Replacements in a nanobody designed against a bacterial DUF86 domain-containing protein

The starting design was a 113-residue nanobody (VHH), modelled against a largely helical face of a bacterial DUF86 domain-containing protein.

Target sequence: MQLNVDKLLLDVVSACEDMLAFHEGITFDAFLQDKMLQLATERQFEIIGEAIARLSRIDDVRLQKNIPEYRNIIGFRNVIAHGYDVIDQAVLWDFAAHKVPDLLVRVKSYN

Starting nanobody: DVQLVESGGGLVQPGGSLRLSCAASESIADALYMAWYRQGPGEQRELVAVIFGNGSPSYADSVKGRFTISRDNAKNMVYLLMSNLRPEDTAVYYCNRSGRGPWGQGTQVTVSS

Co-folded model of the target and the binder:
């Protein structure tokens, strides 16, 4: 159980750090013009969302304490992974620019 | 295509509240998300709030703590409860499923003293 939690947390940290690196110096207008970055961003949110979903099944109490909004992360992954509805790039950008930095801090201090 | 009709806008003083409604022409129960957007005078349309199929919301930083998005699948409705309104919240508000259209006419919210 603890090894599985540690692995899932490392997966989230790695995906968040990659996301921050991908978006370094990127404006919203640049993001809208870069299909490869859009797809890479989607992939990282799939990784993050799957890891958080698995964590919610094995370590729910600490997850709720450390990342109380975690359900929107799972909900967002479900849109990307299963979406008949194509995700609005404005929503994708908002999550990458405004949610990932905070998530990384919380996962790194997960206790 | 789902048609979306926004309502509930109006003129309100700073600090006031409004509840916007979005009526969908078809069931939204299977929608993976619904969103509210707004467009101020001379501005680009911007994301305000999202509600996912699991009921979980997400908000733009500018409205977090003041706005609440919700949905009622039985009535095919999406709502935006706006509290502590500010002049910068003045905009036409739209709801949409994909951000690509078709867009409804929107509902005007004007916040002024």
């Amino acid at each position: 159980m603890q090894l599985n939690v540690d692995k899932l947390l490392l997966d989230v940290v790695s995906a968040c750090e990659d996301m921050l690196a991908f978006h370094e110096g990127i404006t919203f207008d640049a993001f809208l013009q870069d299909k490869m970055l859009q797809l890479a961003t989607e992939r990282q949110f799939e990784i993050i969302g799957e890891a958080i979903a698995r964590l919610s099944r094995i370590d729910d109490v600490r997850l709720q304490k450390n990342i109380p909004e975690y359900r929107n992360i799972i909900g967002f992954r479900n849109v990307i992974a299963h979406g008949y509805d194509v995700i609005d790039q404005a929503v994708l950008w908002d999550f990458a620019a405004h949610k990932v930095p905070d998530l990384l801090v919380r996962v790194k201090s997960y206790n | 295509d789902v048609q979306l009709v926004e309502s509930g806008g109006g003129l309100v003083q700073p600090g006031g509240s409004l509840r916007l409604s979005c009526a969908a022409s078809e069931s939204i129960a299977d929608a993976l998300y619904m969103a509210w957007y707004r467009q101020g005078p001379g501005e680009q349309r911007e994301l305000v709030a999202v509600i996912f199929g699991n009921g979980s919301p997400s908000y733009a930083d500018s409205v977090k703590g003041r706005f609440t998005i919700s949905r009622d699948n039985a009535k095919n409705m999406v709502y935006l409860l706006m509290s502590n309104l500010r002049p910068e919240d003045t905009a036409v508000y739209y709801c949409n499923r994909s951000g690509r259209g078709p867009w409804g006419q929107g509902t005007q919210v004007t916040v002024s003293s």

Numbering is sequential along each chain and follows no antibody scheme. In the nanobody's CDR1, Leu32 and Tyr33 rested on target Val79. In CDR2, Phe52 lay against target Asn72, Gly75, Phe76, Val79 and Phe95, while Val50 met target Val91. Framework Tyr37 hydrogen-bonded to target Asp88, and framework Leu47 covered target Val91 and Asp94. CDR3 added a salt bridge from Arg97 to target Asp85.

All structures and outcomes here came from computer predictions, and none was checked by experiment. Each mutant carried replacements in the nanobody and was compared with the working design, meaning the best sequence up to that point.

1. Tyr33 to Trp ranked lower than the starting design. The tyrosine had touched target Val79 and Ile87 and hydrogen-bonded to the backbone of target Asp88. Tryptophan is bulkier and has no hydroxyl, which may have spoiled that fit, but the mutant's placement was too uncertain to tell.

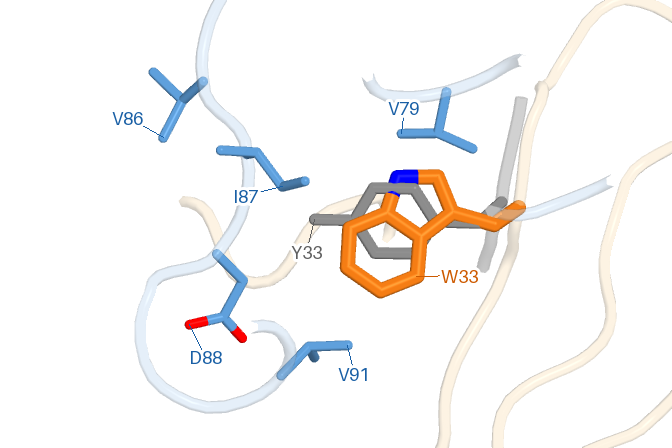
Tyr33 to Trp, with the old side chain in gray, the new one in orange, and target Val79, Val86, Ile87, Asp88 and Val91 in blue. Only one of the repeated predictions is pictured each time, with dashes for its possible hydrogen bonds; the text follows the consensus of the predictions, so the two can differ.

2. With Tyr33 to His and Ser98 to Leu, predicted affinity fell sharply. Histidine may have been too short to reach the backbone of target Asp88, while leucine added bulk in CDR3, where serine had only grazed target Val86 and Asp88. No reliable pose emerged, and the two effects could not be separated.

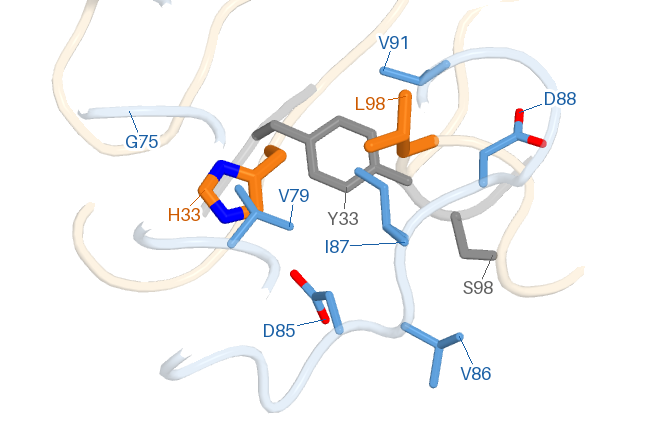
Tyr33 to His and Ser98 to Leu, overlaid on the earlier pose near target Val79, Val86 and Asp88.

3. Leu32 to Ile together with Tyr33 to Phe ranked far lower. Both original residues had leaned on target Val79. The new pair was still hydrophobic, but phenylalanine lacks the hydroxyl for a side-chain hydrogen bond. That was only one possible cause, since two residues changed and the complex was poorly defined.

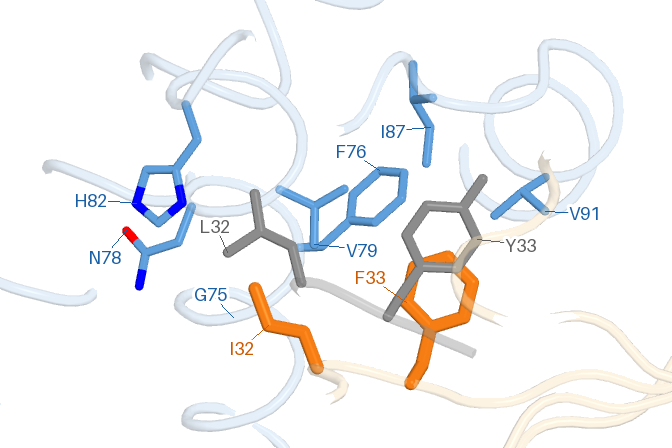
Leu32 to Ile and Tyr33 to Phe beside target Phe76, Val79 and Ile87.

4. Leu32 to Ile alone brought a large fall in predicted affinity. Isoleucine branches closer to the backbone than leucine, so it may have fitted target Val79 less well or disturbed CDR1, though no dependable structure showed either. The previous mutant's fall therefore need not have come from its phenylalanine.

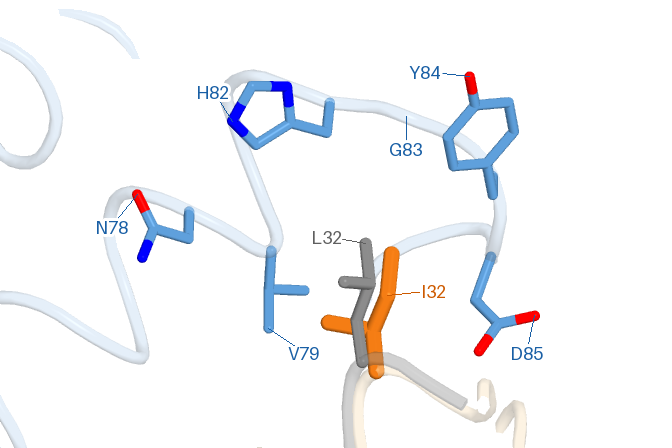
Leu32 to Ile with target Asn78, Val79 and His82.

5. Predicted affinity fell with Ser98 to Lys. The serine had sat at the edge of target Val86 and Asp88, where a positive charge might seem a natural partner for the aspartate. The mutant could not be placed with confidence, however, and perhaps the long, flexible side chain did not suit the space.

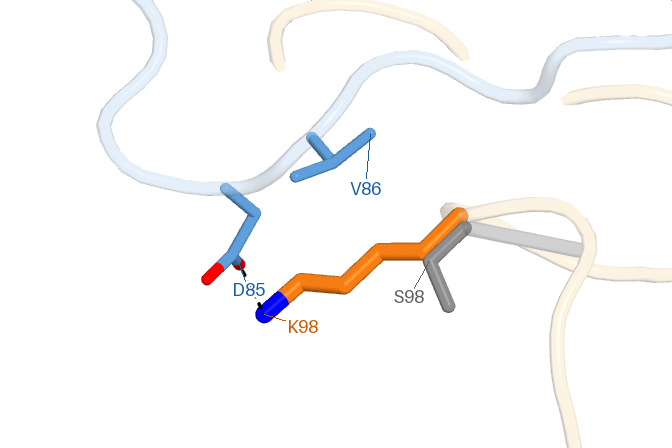
Ser98 to Lys near target Asp85 and Val86.

6. Leu32 to Ile paired with Ser58 to Asp ranked much lower. The old residues had touched target Val79 and Phe95, respectively, and the new contacts were unresolved. Because the isoleucine had caused a large fall alone, this said little about the aspartate.

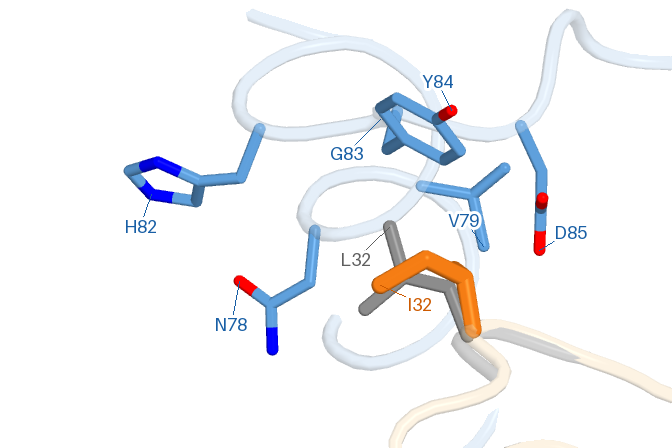
Leu32 to Ile from the double mutant, overlaid on the earlier pose near target Val79 and His82.

7. Ser58 to Pro sent predicted affinity steeply down. Serine had rested against target Phe95, and the mutant found no convincing pose. Proline removes both the hydroxyl and the backbone NH, and it may have distorted this stretch of CDR2.

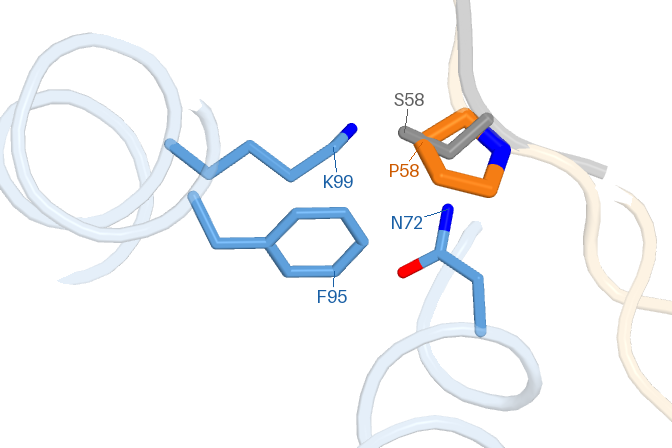
Ser58 to Pro, laid onto the earlier pose beside target Asn72, Phe95 and Lys99.

8. Ser98 to Pro ranked far higher and became the working design. Where serine had made only glancing contact, the proline ring packed against target Asp88. Nanobody Tyr33 also gained a hydrogen bond to the backbone of target Val86, while losing its packing on target Ile87. A compact, rigid residue plausibly filled the gap and steadied CDR3 in a way that lysine could not.

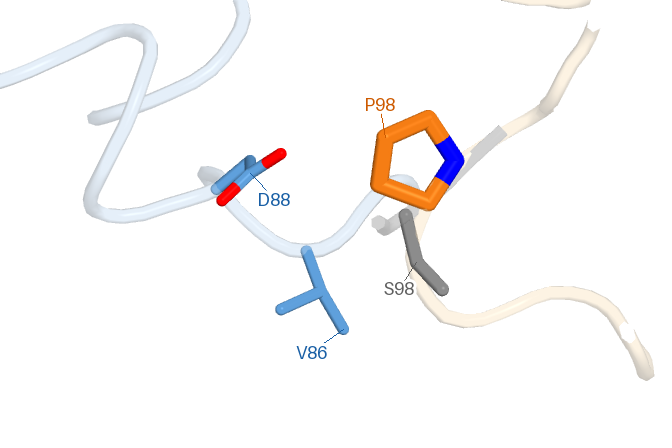
Ser98 to Pro with target Val86 and Asp88.

9. Tyr33 to Leu and Phe52 to Tyr, made on the new working design, ranked far lower. Leucine could not keep the tyrosine's hydrogen bonds to the backbone of target Val86 and Asp88. The other replacement added a hydroxyl to a ring lying against target Phe76, Val79 and Phe95, where burying it could be costly. Either might have mattered, and the pose was too doubtful to decide.

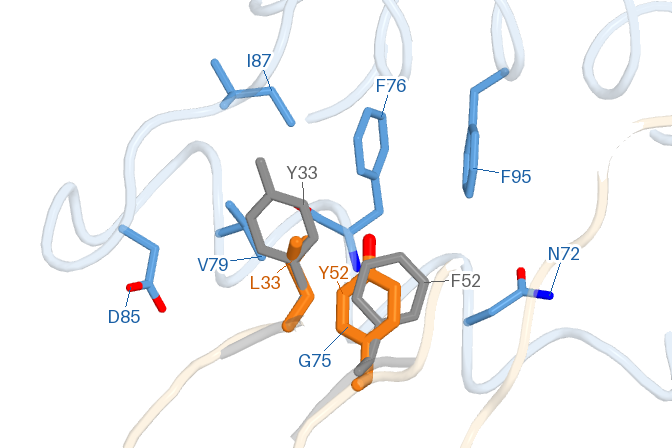
Tyr33 to Leu and Phe52 to Tyr, overlaid on the earlier pose near target Phe76, Val79 and Phe95.

10. Combining Leu32 to Glu with Arg100 to Asp lowered predicted affinity. The glutamate kept leucine's contact with target Val79 and added packing and a hydrogen bond to target His82. The aspartate had no steady partner, whereas arginine had brushed target Asp85. Elsewhere, nanobody Gln44 gained a hydrogen bond to target Asp29, but the nanobody lost Tyr33's bond to target Val86, Val50's packing on target Val91 and Lys64's salt bridge to target Glu69. Those losses apparently outweighed the gains.

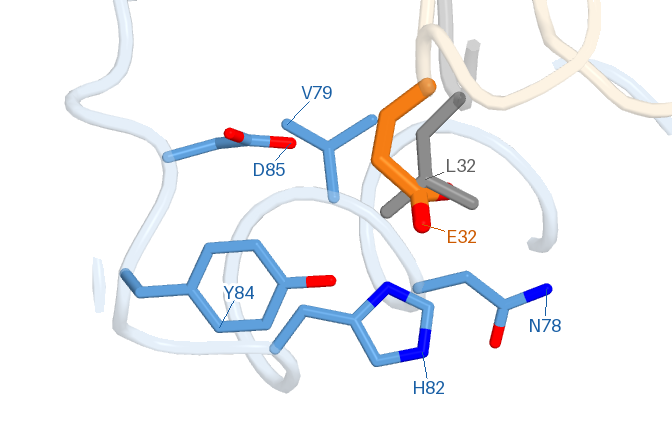
Leu32 to Glu beside target Val79 and His82.

11. Tyr33 to Glu ranked far below the working design. The ring had covered target Val79 and Val91 while the residue bonded to the target backbone. A carboxylate would probably be costly to bury between those valines, although the prediction gave no trustworthy view of it.

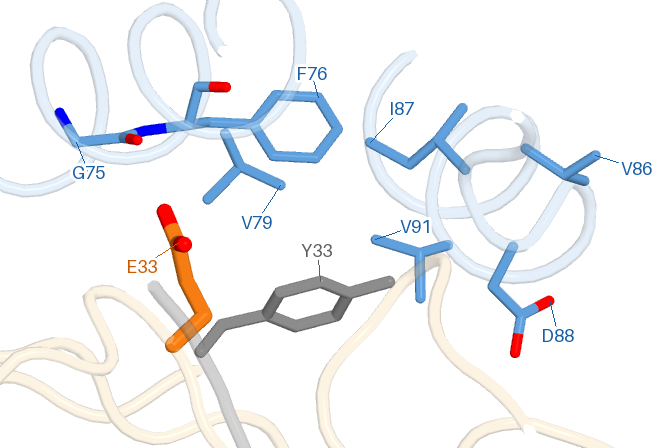
Tyr33 to Glu among target Val79, Val86, Asp88 and Val91.

12. After Asn54 to Tyr, predicted affinity fell a long way. The small amide had hydrogen-bonded to the backbone of target Arg71. A large ring was unlikely to reproduce that geometry, and the mutant's position on the target remained uncertain.

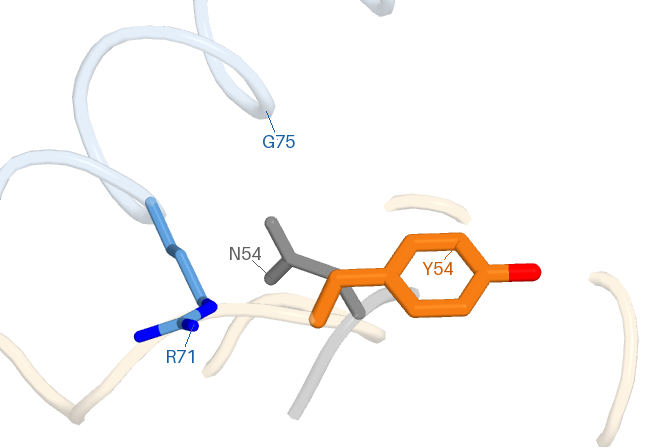
Asn54 to Tyr near target Arg71 and Gly75.

13. Asn54 to Glu plus Pro98 to Lys ranked much lower. This removed both the amide that had bonded to the backbone of target Arg71 and the ring that had rested on target Asp88. Giving up the proline probably contributed, but the new contacts could not be established and the glutamate's share was unknown.

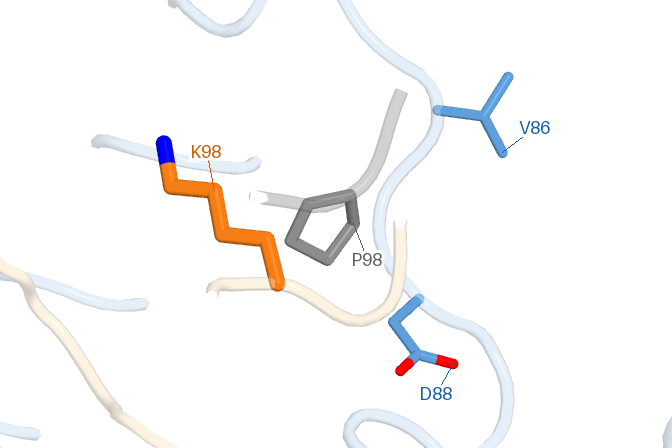
Pro98 to Lys with target Val86 and Asp88.

14. Asp30 to Trp produced a steep fall in predicted affinity. The aspartate had made no lasting target contact, and tryptophan only skimmed target Asp85. Meanwhile, nanobody Tyr33 lost its bond to the backbone of target Val86, and nanobody Pro98 came off target Asp88. Bulk at the rim seemed to unsettle contacts further in.

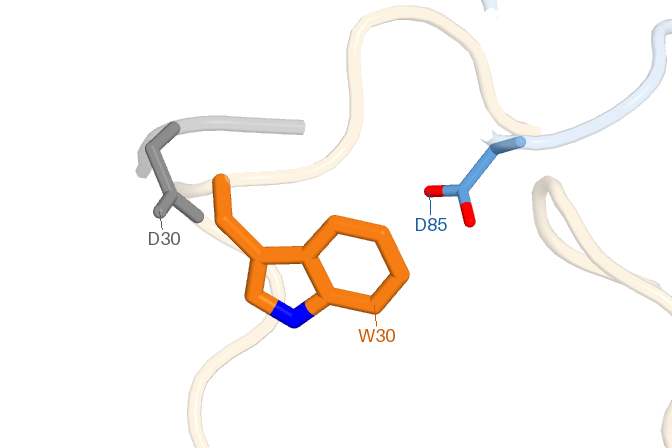
Asp30 to Trp beside target Asp85.

15. Tyr33 to Ile with Val50 to Pro ranked higher, and both were carried into the working design. The nanobody shifted on the target. Its Ile33 packed against target Phe76 and Phe95, replacing the tyrosine's valine contacts and backbone hydrogen bonds, and its Pro50 met target Asp94 and Phe95 instead of Val91. Nanobody Leu32 moved from target Val79 to Gly75 and Phe76, which nanobody Phe52 vacated, and framework Leu47 picked up target Ala90. Hydrophobic packing around the two target phenylalanines may have repaid the lost hydrogen bonds, but neither replacement was tested alone.

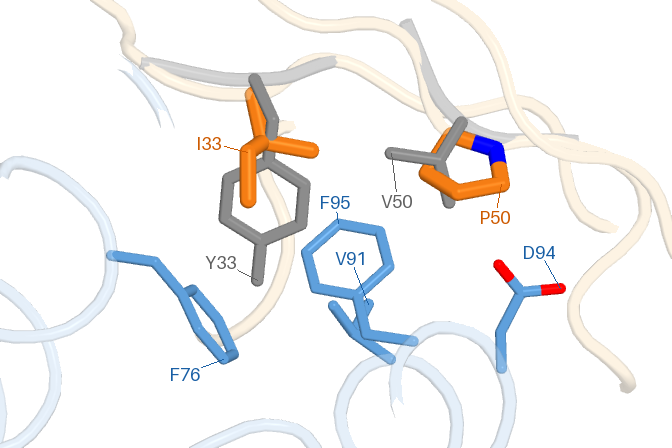
Tyr33 to Ile and Val50 to Pro near target Phe76, Val91, Asp94 and Phe95, with the old nanobody laid onto the new pose.

16. Phe52 to Thr ranked far lower than this updated design. Phenylalanine had packed against target Asn72 and Phe95, whereas threonine offered only a hydrogen bond to that asparagine. Nanobody Ser56 also lost its bond to target Glu69, as did the backbone of nanobody Tyr59 to target His98. A small polar residue seemed a poor substitute for the ring's broad surface.

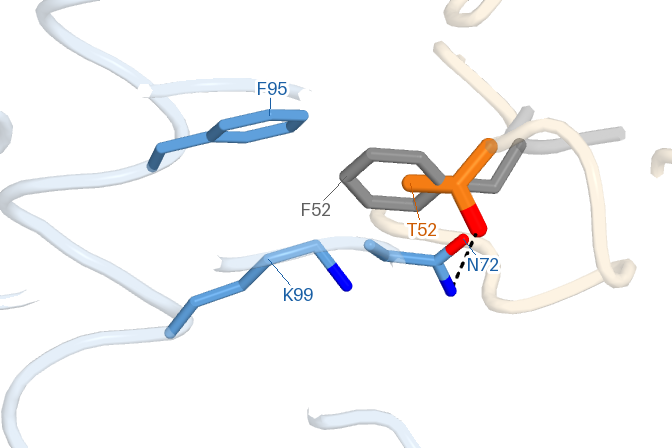
Phe52 to Thr with target Asn72, Phe95 and Lys99.

17. Predicted affinity dropped sharply with Phe52 to Leu. Leucine still touched target Asn72 and Phe95 and also reached target Lys99. Nanobody Asn54 gained packing on target Asn72, while nanobody Ser56 lost its bond to target Glu69. These contacts hardly explained so large a fall, but together with the threonine result it suggested that the flat aromatic shape mattered.

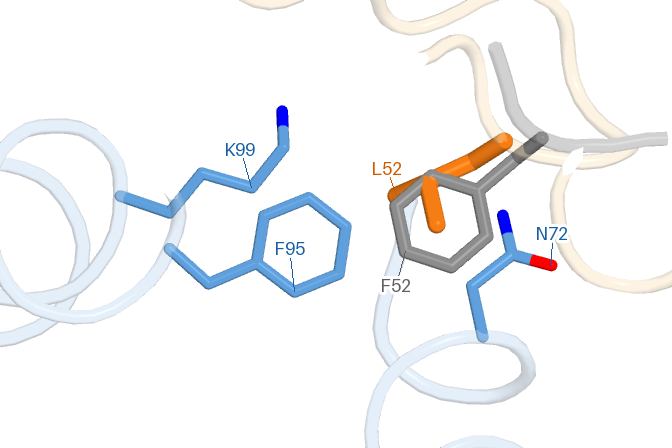
Phe52 to Leu with target Asn72, Phe95 and Lys99.

18. Ser56 to Ala ranked lower. Serine had hydrogen-bonded to target Glu69 and Lys99, while alanine made only faint contact with target Glu69 and Asn72. The backbone bond from nanobody Tyr59 to target His98 disappeared too. A hydroxyl can both donate and accept hydrogen bonds, which probably suited this spot between opposite charges.

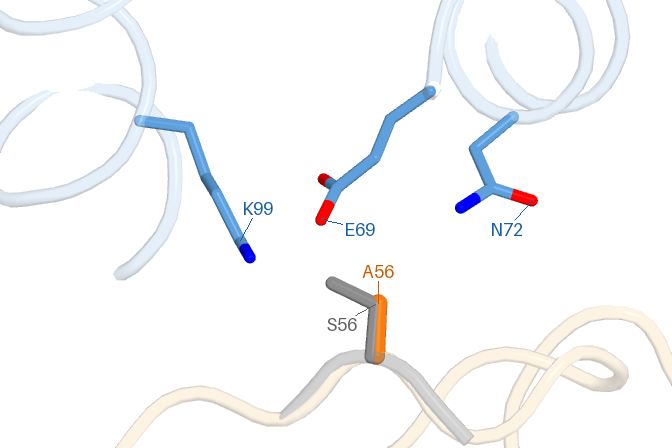
Ser56 to Ala near target Glu69, Asn72 and Lys99.

19. With Ser58 to Asp, predicted affinity fell. Serine had hydrogen-bonded to target Asp94, and the replacement put a second negative charge beside that residue. The new aspartate bonded to target His98 and packed against it and target Lys99, but nanobody Pro50 lost contact with target Asp94 and nanobody Ser56 lost its bond to target Lys99. Charge repulsion was the likely cost.

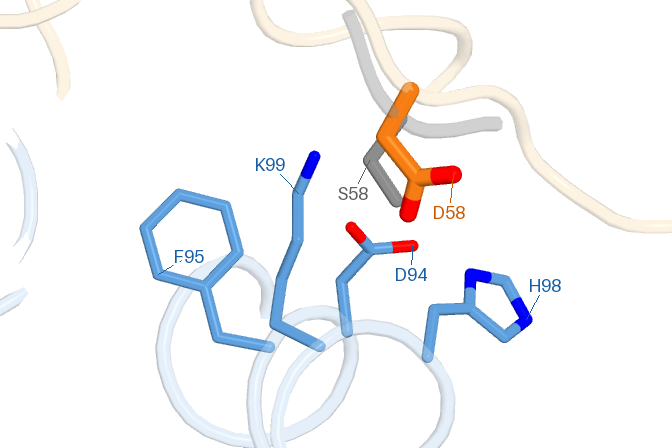
Ser58 to Asp among target Asp94, Phe95, His98 and Lys99.

The best design overall was mutant 15, carrying Tyr33 to Ile, Val50 to Pro and Ser98 to Pro. It ranked far higher than the start, and its interface was predicted with moderate confidence.

Final nanobody: DVQLVESGGGLVQPGGSLRLSCAASESIADALIMAWYRQGPGEQRELVAPIFGNGSPSYADSVKGRFTISRDNAKNMVYLLMSNLRPEDTAVYYCNRPGRGPWGQGTQVTVSS

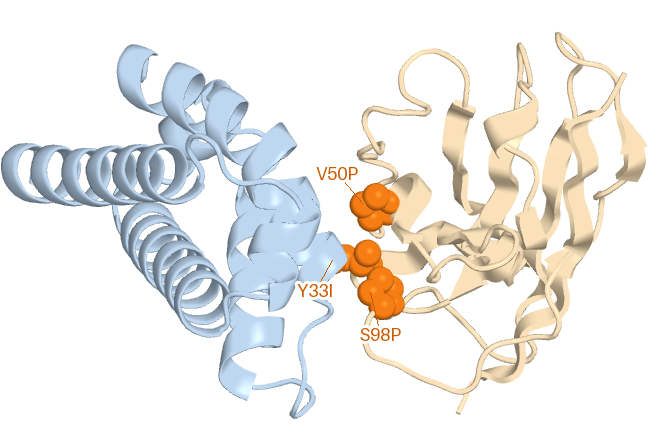
The final complex, with the target in pale blue, the nanobody in pale orange and the side chains that differ from the start as orange spheres.

The predictions favored a binder that covered target Gly75, Phe76 and Phe95 with closely fitting hydrophobic side chains, here Leu32, Ile33, Pro50 and an aromatic Phe52. The isoleucine and proline were supported only as a pair. Next to that patch, the favored nanobody placed a compact Pro98 on target Asp88 and Val91, with framework Tyr37 bonding to the same aspartate and framework Leu47 covering target Ala90, Val91 and Asp94. Neither of those framework residues was varied.

Along the target's polar edge, the predictions favored small hydrogen-bonding residues on the nanobody: Asn54 facing target Asn72, Ser56 between target Glu69 and Lys99, and Ser58 facing target Asp94. Nanobody Asp61 and the Tyr59 backbone added bonds to target His98.

In the final pose, the nanobody replacements to avoid were those that removed the ring at 52 or the hydroxyl at 56, or put an acid at 58. In the earlier pose, the predictions also disfavored isoleucine at 32, tryptophan or glutamate at 33, large aromatics at 30 or 54, proline at 58 and lysine at 98.